Engineer: The target is a SnoaL-like domain-containing protein from Actinomycetes.

Target sequence: MSQQNIELVRGGYQSFANGDTESLMALFDEDIEWVQPGESAVSGTYRGKAELGEFLVALAAKEPTISPRRFLADGETVIVLSEATIGGETGHSAEVYTIRNGKTMRVQVYGDTAMMERQYGRKPVAATG

Starting nanobody: QVQLQESGGGLVQPGGSLRLSCSASGSDFDVYPMGWYRQALGKQRELVANISLSGRINYIDSVKGRFTISRDNAKNMVYLQMNSLKPEDTAVYFCNAIATRKGNLLDAREYWGQGTQVTVSS

Computed backbone of the complex, before any changes:
Amino acid sequence: MSQQNIELVRGGYQSFANGDTESLMALFDEDIEWVQPGESAVSGTYRGKAELGEFLVALAAKEPTISPRRFLADGETVIVLSEATIGGETGHSAEVYTIRNGKTMRVQVYGDTAMMERQYGRKPVAATG
Amino acid sequence: QVQLQESGGGLVQPGGSLRLSCSASGSDFDVYPMGWYRQALGKQRELVANISLSGRINYIDSVKGRFTISRDNAKNMVYLQMNSLKPEDTAVYFCNAIATRKGNLLDAREYWGQGTQVTVSS
């Protein structure tokens, strides 16, 4: 169970790195929820495969290199400790996957929100001090 | 390759209106978010507004209520209706889009137009 879930998640990183859209999208449930933290242009909660696809397109446009370093599993949960290099800047993240019936139901990212804002842009704050 | 072409810039008085248009052209591609950035003289380029393929819209606070972004997905067009223009809106406005080859989400690339000047002067 836990090792099976790790291999599923590892396959997703491989599919992303190889540009294999069909294999990557097949790993997610139709009701997938992806939560990208922060105030970058790609931050938010994406529900369902259509919204996830829009997020992945926006993410991929800056040509990130995402390198999973360590996989940890407990029950339905897989935690991946990753490095991402975007625009020559490297940040660290944890991606927390919830796996049920061999499909990813939810991903919660805990990452370098400052790097994501620098690389993807953020909304200017016109009225705040 | 996808090409973005802006139009609709110009000189207007404060309180005036302009409508910017941008078309995305090329072969065998899908366009996802489209939007507008602006760069005033001596400043960094900043997002003004964007709109996703599914219709999710973001604006910077300084243009909310004055600017309206819309898109025509069949024509790969994005529009920015700019009302109640202020001298602070003076900038070069750039069309921006993220596009992929058809059916290939992970080949996404960011594209920029050449820019169109908007000048608001008293």

Analyst: Every structure and binding outcome here is a computed prediction, not a measurement.

Engineer: Numbering sequentially along each chain, what does L105F in the nanobody's CDR3 do?

Analyst: Predicted affinity falls sharply. Leu105 lies against the target's Thr21, Met25 and Val57, with a backbone hydrogen bond to Thr21. With phenylalanine, the nanobody cannot be placed reliably, so it is only an inference that the ring is too bulky. The starting design remains the incumbent.

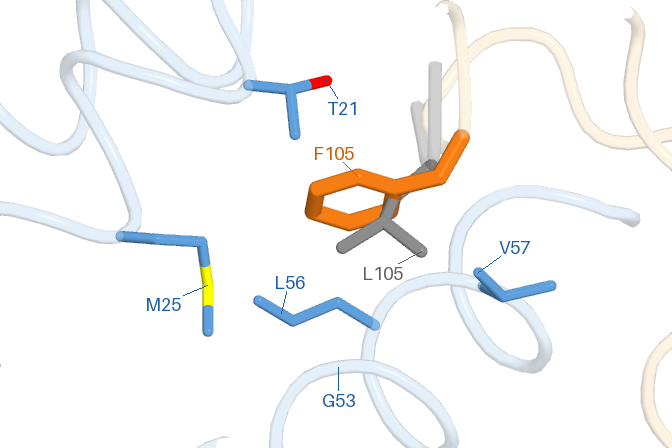
L105F is shown with the old side chain gray, the new one orange, and target residues Thr21, Met25, Gly53, Leu56 and Val57 blue. In every panel, a dashed line is a polar contact in that particular model; the text goes by what most predictions agree on, which may be fewer bonds.

Engineer: What about A108T, also in CDR3?

Analyst: That candidate ranks far lower and is dropped. Alanine's methyl group rests on the target's helical residues Val57, Ala60 and Ala61. Threonine yields no trustworthy model of the complex, but a branched, partly polar side chain plausibly fits this nonpolar patch badly.

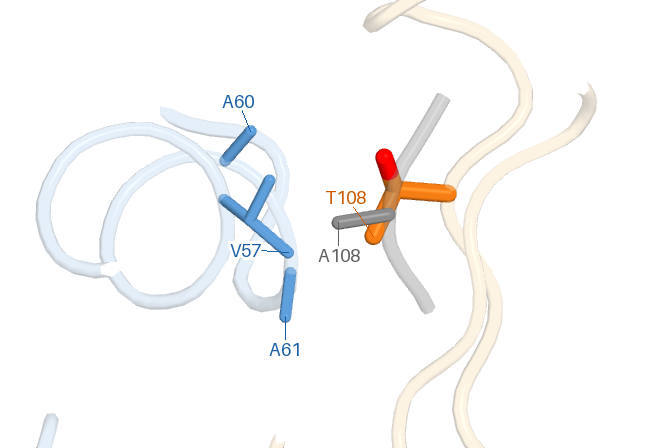
A108T is shown beside target residues Val57, Ala60 and Ala61.

Engineer: How does Y32D in CDR1 fare?

Analyst: It is predicted to bind far worse, so tyrosine stays. Tyr32 covers the target's Glu54 and Val57, while the aspartate candidate has no dependable binding position. The swap removes a broad ring and may put a negative charge near Glu54, and either could hurt.

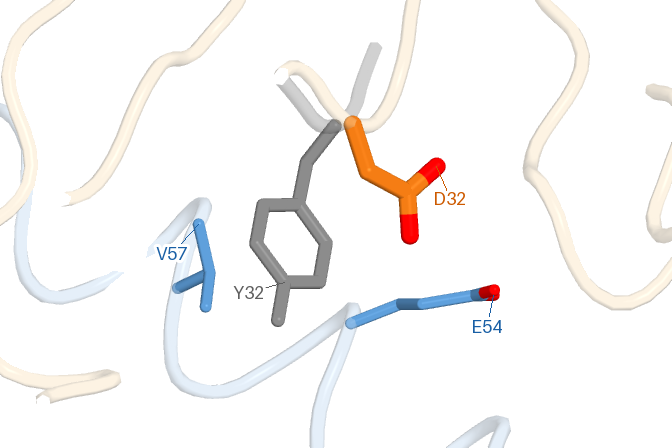
Y32D is shown with target residues Glu54 and Val57.

Engineer: And P33F, next door in CDR1?

Analyst: Predicted affinity rises. Proline made no consistent contact, whereas Phe33 reaches the target's Glu54, Val57 and Ala58. The ring probably buries helix surface that proline left uncovered. This candidate becomes the incumbent.

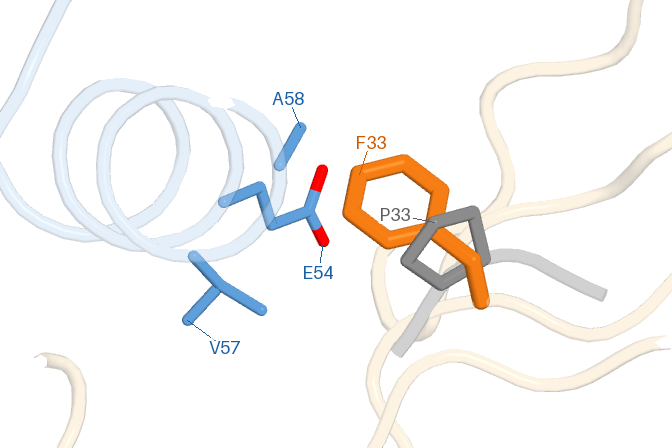
P33F is shown with target residues Glu54, Val57 and Ala58.

Engineer: With Phe33 in place, what happens with L105F?

Analyst: It ranks lower than the incumbent and is set aside. Phe105 keeps leucine's packing partners and adds the target's Gly53 and Leu56, but loses the backbone hydrogen bond to Thr21. The binder's Leu106 also loses its backbone bond to Thr21 and trades target Leu24 for Leu56. The ring seems to displace the loop, and a new hydrogen bond from binder Arg56 to the backbone of target Thr45 does not compensate.

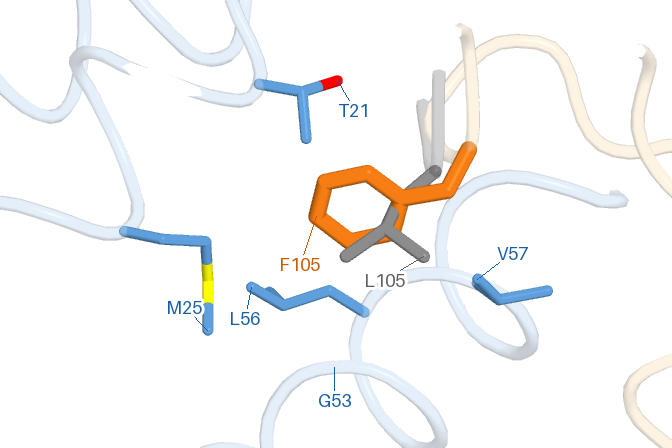
L105F is shown among target residues Thr21, Met25, Gly53, Leu56 and Val57.

Engineer: What does L105I do at that position?

Analyst: Predicted affinity is essentially unchanged, so leucine stays. Isoleucine also adds the target's Gly53 and Leu56, yet preserves the backbone bond to Thr21, which may be why it is tolerated. Binder Arg109 gains a salt bridge to target Glu63 as well, with no net benefit.

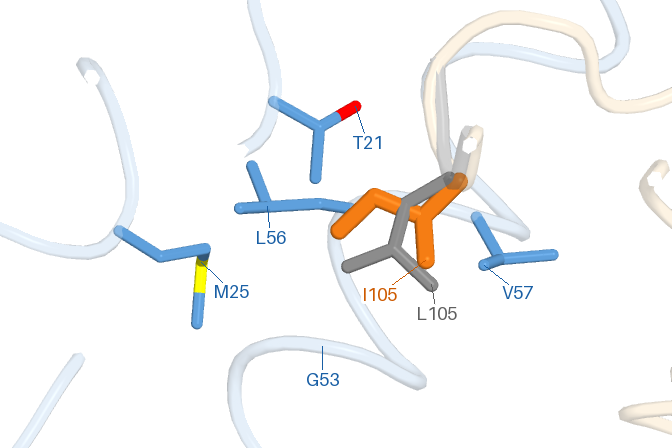
L105I is shown among target residues Thr21, Met25, Gly53, Leu56 and Val57.

Engineer: Moving to CDR2, how does Y59S compare?

Analyst: It ranks about level and is not kept. Tyr59 leans on the target's Ala127, while serine only grazes target Pro124, and the bridge from binder Arg109 to target Glu63 appears again. The ring's contact with the target's tail seems dispensable.

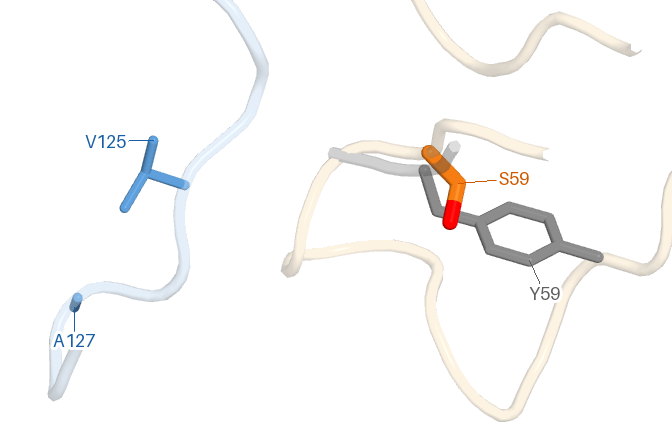
Y59S is shown near target residues Val125 and Ala127.

Engineer: Back in CDR1, what comes of F33N?

Analyst: It is a much poorer predicted binder. Asparagine has no lasting contact where phenylalanine covered the target's Glu54, Val57 and Ala58. Binder Leu47 also leaves target Pro124, although binder Leu106 gains packing against target Thr21. Both proline and asparagine fail to engage the helix, which suggests that a large nonpolar surface matters here. Phe33 stays.

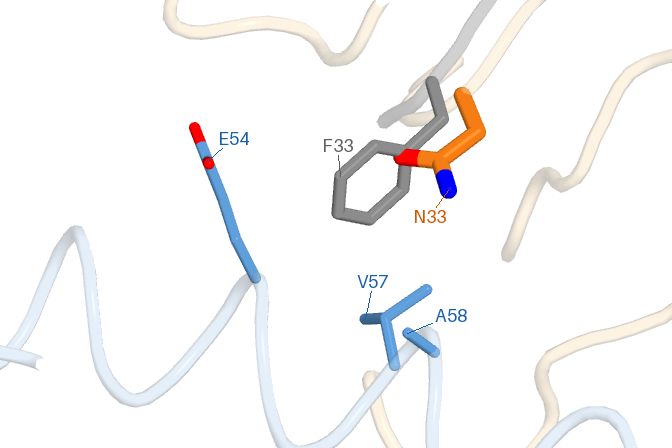
F33N is shown with target residues Glu54, Val57 and Ala58.

Engineer: What is the outcome for L105D in CDR3?

Analyst: It is far inferior by the score and is discarded. No reliable bound arrangement emerges, so aspartate's contacts are unknown. Leucine sits against the target's Thr21, Met25 and Val57, and burying a charge on that largely nonpolar surface would probably be costly.

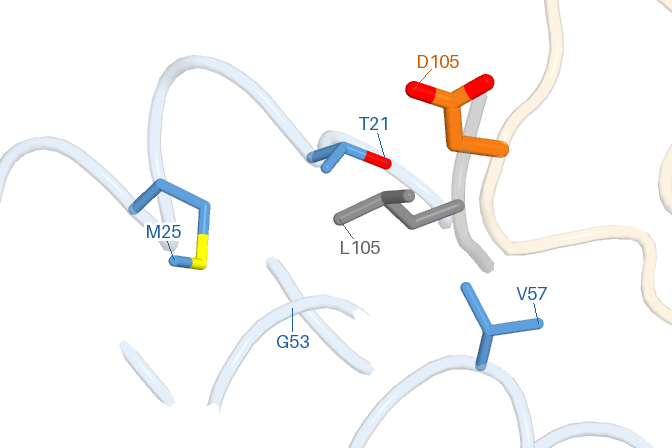
L105D is shown with target residues Thr21, Met25, Gly53 and Val57.

Engineer: How about S54T in CDR2?

Analyst: Predicted binding holds steady. Like serine, threonine makes both backbone and side-chain hydrogen bonds with the target's Glu54, as its retained hydroxyl allows. It also presses against that glutamate, and binder Leu53 gains a backbone bond to it. These extras bring no clear advantage, and the incumbent keeps Ser54.

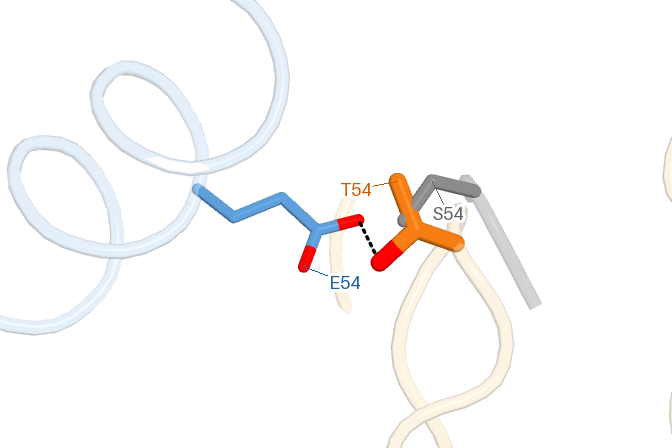
The binder's S54T swap is shown beside target Glu54.

Engineer: And L53N, in the same loop?

Analyst: That candidate is predicted to bind worse, so Leu53 remains. Leucine and asparagine each only brush the target's Glu54, and the contacts do not explain the drop.

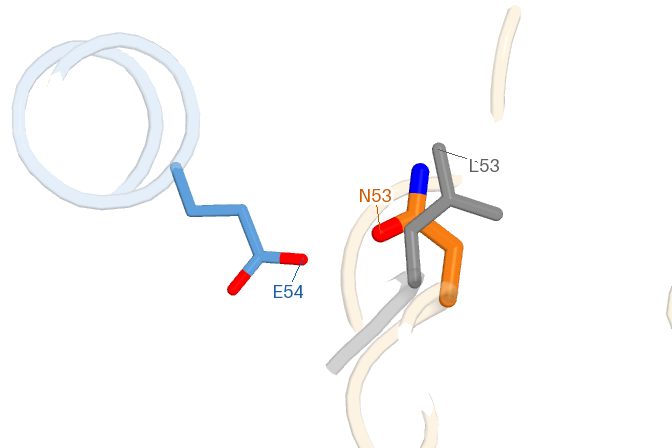
L53N is shown beside target Glu54.

Engineer: Where does Y32Q in CDR1 land?

Analyst: It ranks lower. Glutamine still touches the target's Val57 but gives up tyrosine's packing against Glu54, and binder Leu105 loses target Met25. Since glutamine is neutral, charge repulsion cannot be the whole story at this position, and the ring's broad face probably counts. Tyr32 is retained.

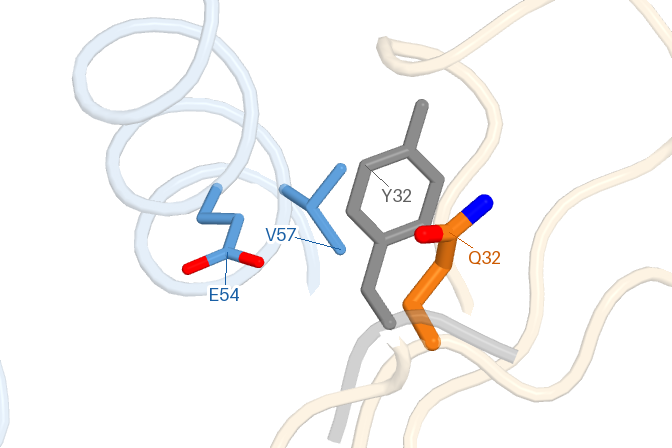
Y32Q is shown with target residues Glu54 and Val57.

Engineer: What does S54G do in CDR2?

Analyst: The score hardly separates it from the incumbent, which stays. Glycine loses the side-chain hydrogen bond to the target's Glu54 but keeps the backbone one. With serine, threonine and glycine all comparable, the hydroxyl appears optional.

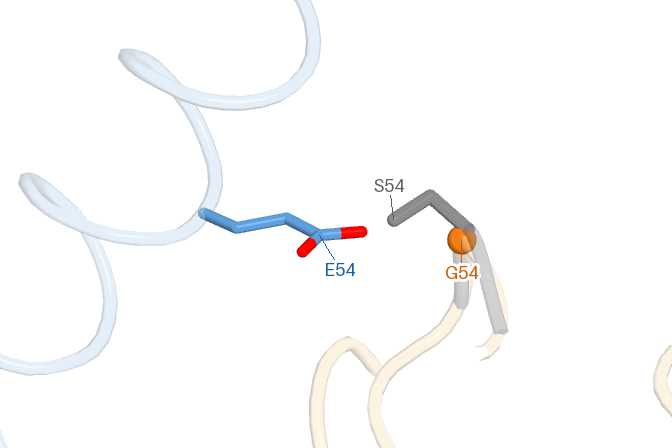
The binder's S54G swap is shown beside target Glu54.

Engineer: How does T100A in CDR3 fare?

Analyst: It is a better predicted binder. Threonine and alanine both touch the target's Val57, and binder Ile98 actually loses its contact with target Ala61, so the contacts offer no clear reason. Perhaps a small side chain without a hydroxyl sits more easily against valine. The incumbent now carries P33F+T100A.

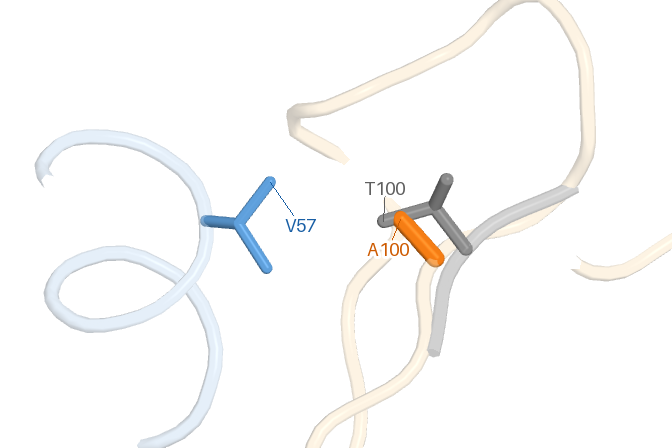
T100A is shown beside target Val57.

Engineer: On that background, what about S52T in CDR2?

Analyst: It ranks about the same and is not carried forward. Threonine preserves serine's hydrogen bond to the target's Glu54 and adds some packing there. There seems to be room for the extra methyl group but little reward for it.

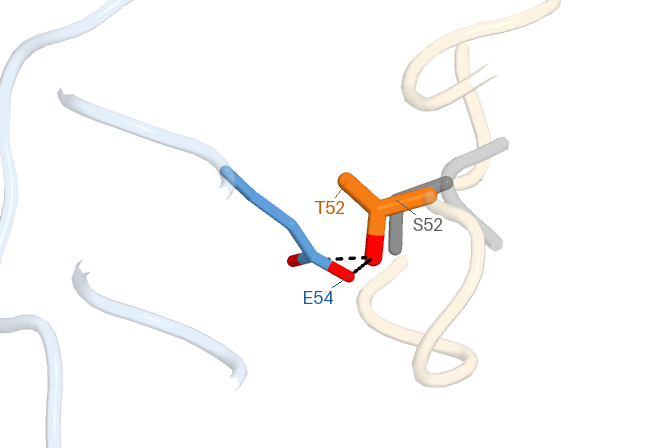
S52T is shown beside target Glu54.

Engineer: What follows from N104D in CDR3?

Analyst: Predicted affinity falls, so asparagine stays. Asn104 hydrogen-bonds to the target's Thr21, whereas aspartate merely skims Gly19 and Thr21. The binder's Leu47, Ala100 and Ala108 also lose target Pro124, Val57 and Ala60, respectively. The two side chains are similar in size, which points to the lost amide donor or the added charge as the likely cause.

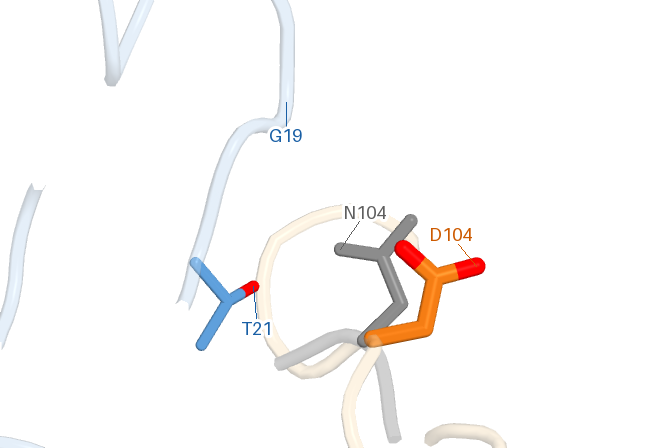
N104D is shown with target residues Gly19 and Thr21.

Engineer: And Y32H in CDR1?

Analyst: It is inferior by the score and is not adopted. Histidine, like glutamine, holds the target's Val57 but loses Glu54. Elsewhere, the binder's Phe33, Ile98 and Leu106 gain packing against target Val57, Ala61 and Thr21, respectively, while binder Ala100 loses Val57. A smaller, more polar ring apparently cannot span the surface that tyrosine does.

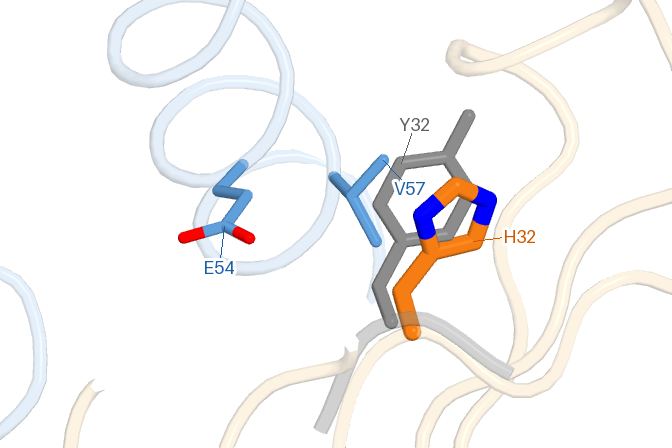
Y32H is shown with target residues Glu54 and Val57.

Engineer: Which design comes out best overall?

Analyst: The one with P33F+T100A. It ranks far higher than the start, and its interface is predicted with moderate confidence.

Its sequence: QVQLQESGGGLVQPGGSLRLSCSASGSDFDVYFMGWYRQALGKQRELVANISLSGRINYIDSVKGRFTISRDNAKNMVYLQMNSLKPEDTAVYFCNAIAARKGNLLDAREYWGQGTQVTVSS

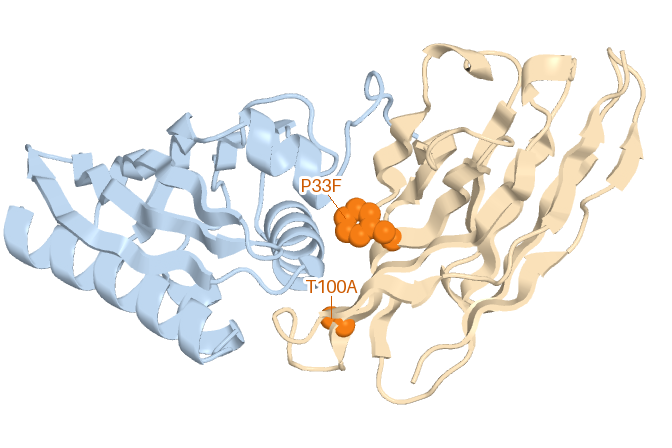
The whole complex is shown with the target pale blue, the binder pale orange, and the side chains changed by P33F+T100A as orange spheres.

Engineer: So what does this target want from a binder?

Analyst: The predictions favor close, mostly nonpolar coverage of the target helix from Glu54 to Ala61, centered on Val57. On the binder, that means large aromatic rings at Tyr32 and Phe33 and small side chains at Ala100 and Ala108, with Ile98 alongside.

They also favor a CDR3 anchored at the target's Thr21, through the amide of binder Asn104 and the backbone bond of binder residue 105, where leucine or isoleucine suits. In CDR2, serine or threonine at 52 bonds to the target's Glu54, position 54 accepts serine, threonine or glycine, and leucine is preferred to asparagine at 53.

Other modelled contacts were never tested by a swap. Binder Leu106 covers target Phe16, Gly19 and Leu24, the framework's Leu47 and Ile60 meet target Pro124, and binder Arg56 and Glu110 form salt bridges with target Glu51 and Lys62, respectively.

In the binder, the predictions argue against aspartate at 32, 104 or 105, smaller polar replacements for the CDR1 rings, phenylalanine at 105 and threonine at 108. They favor added bulk where it reaches uncovered surface without disturbing the backbone hydrogen bonds.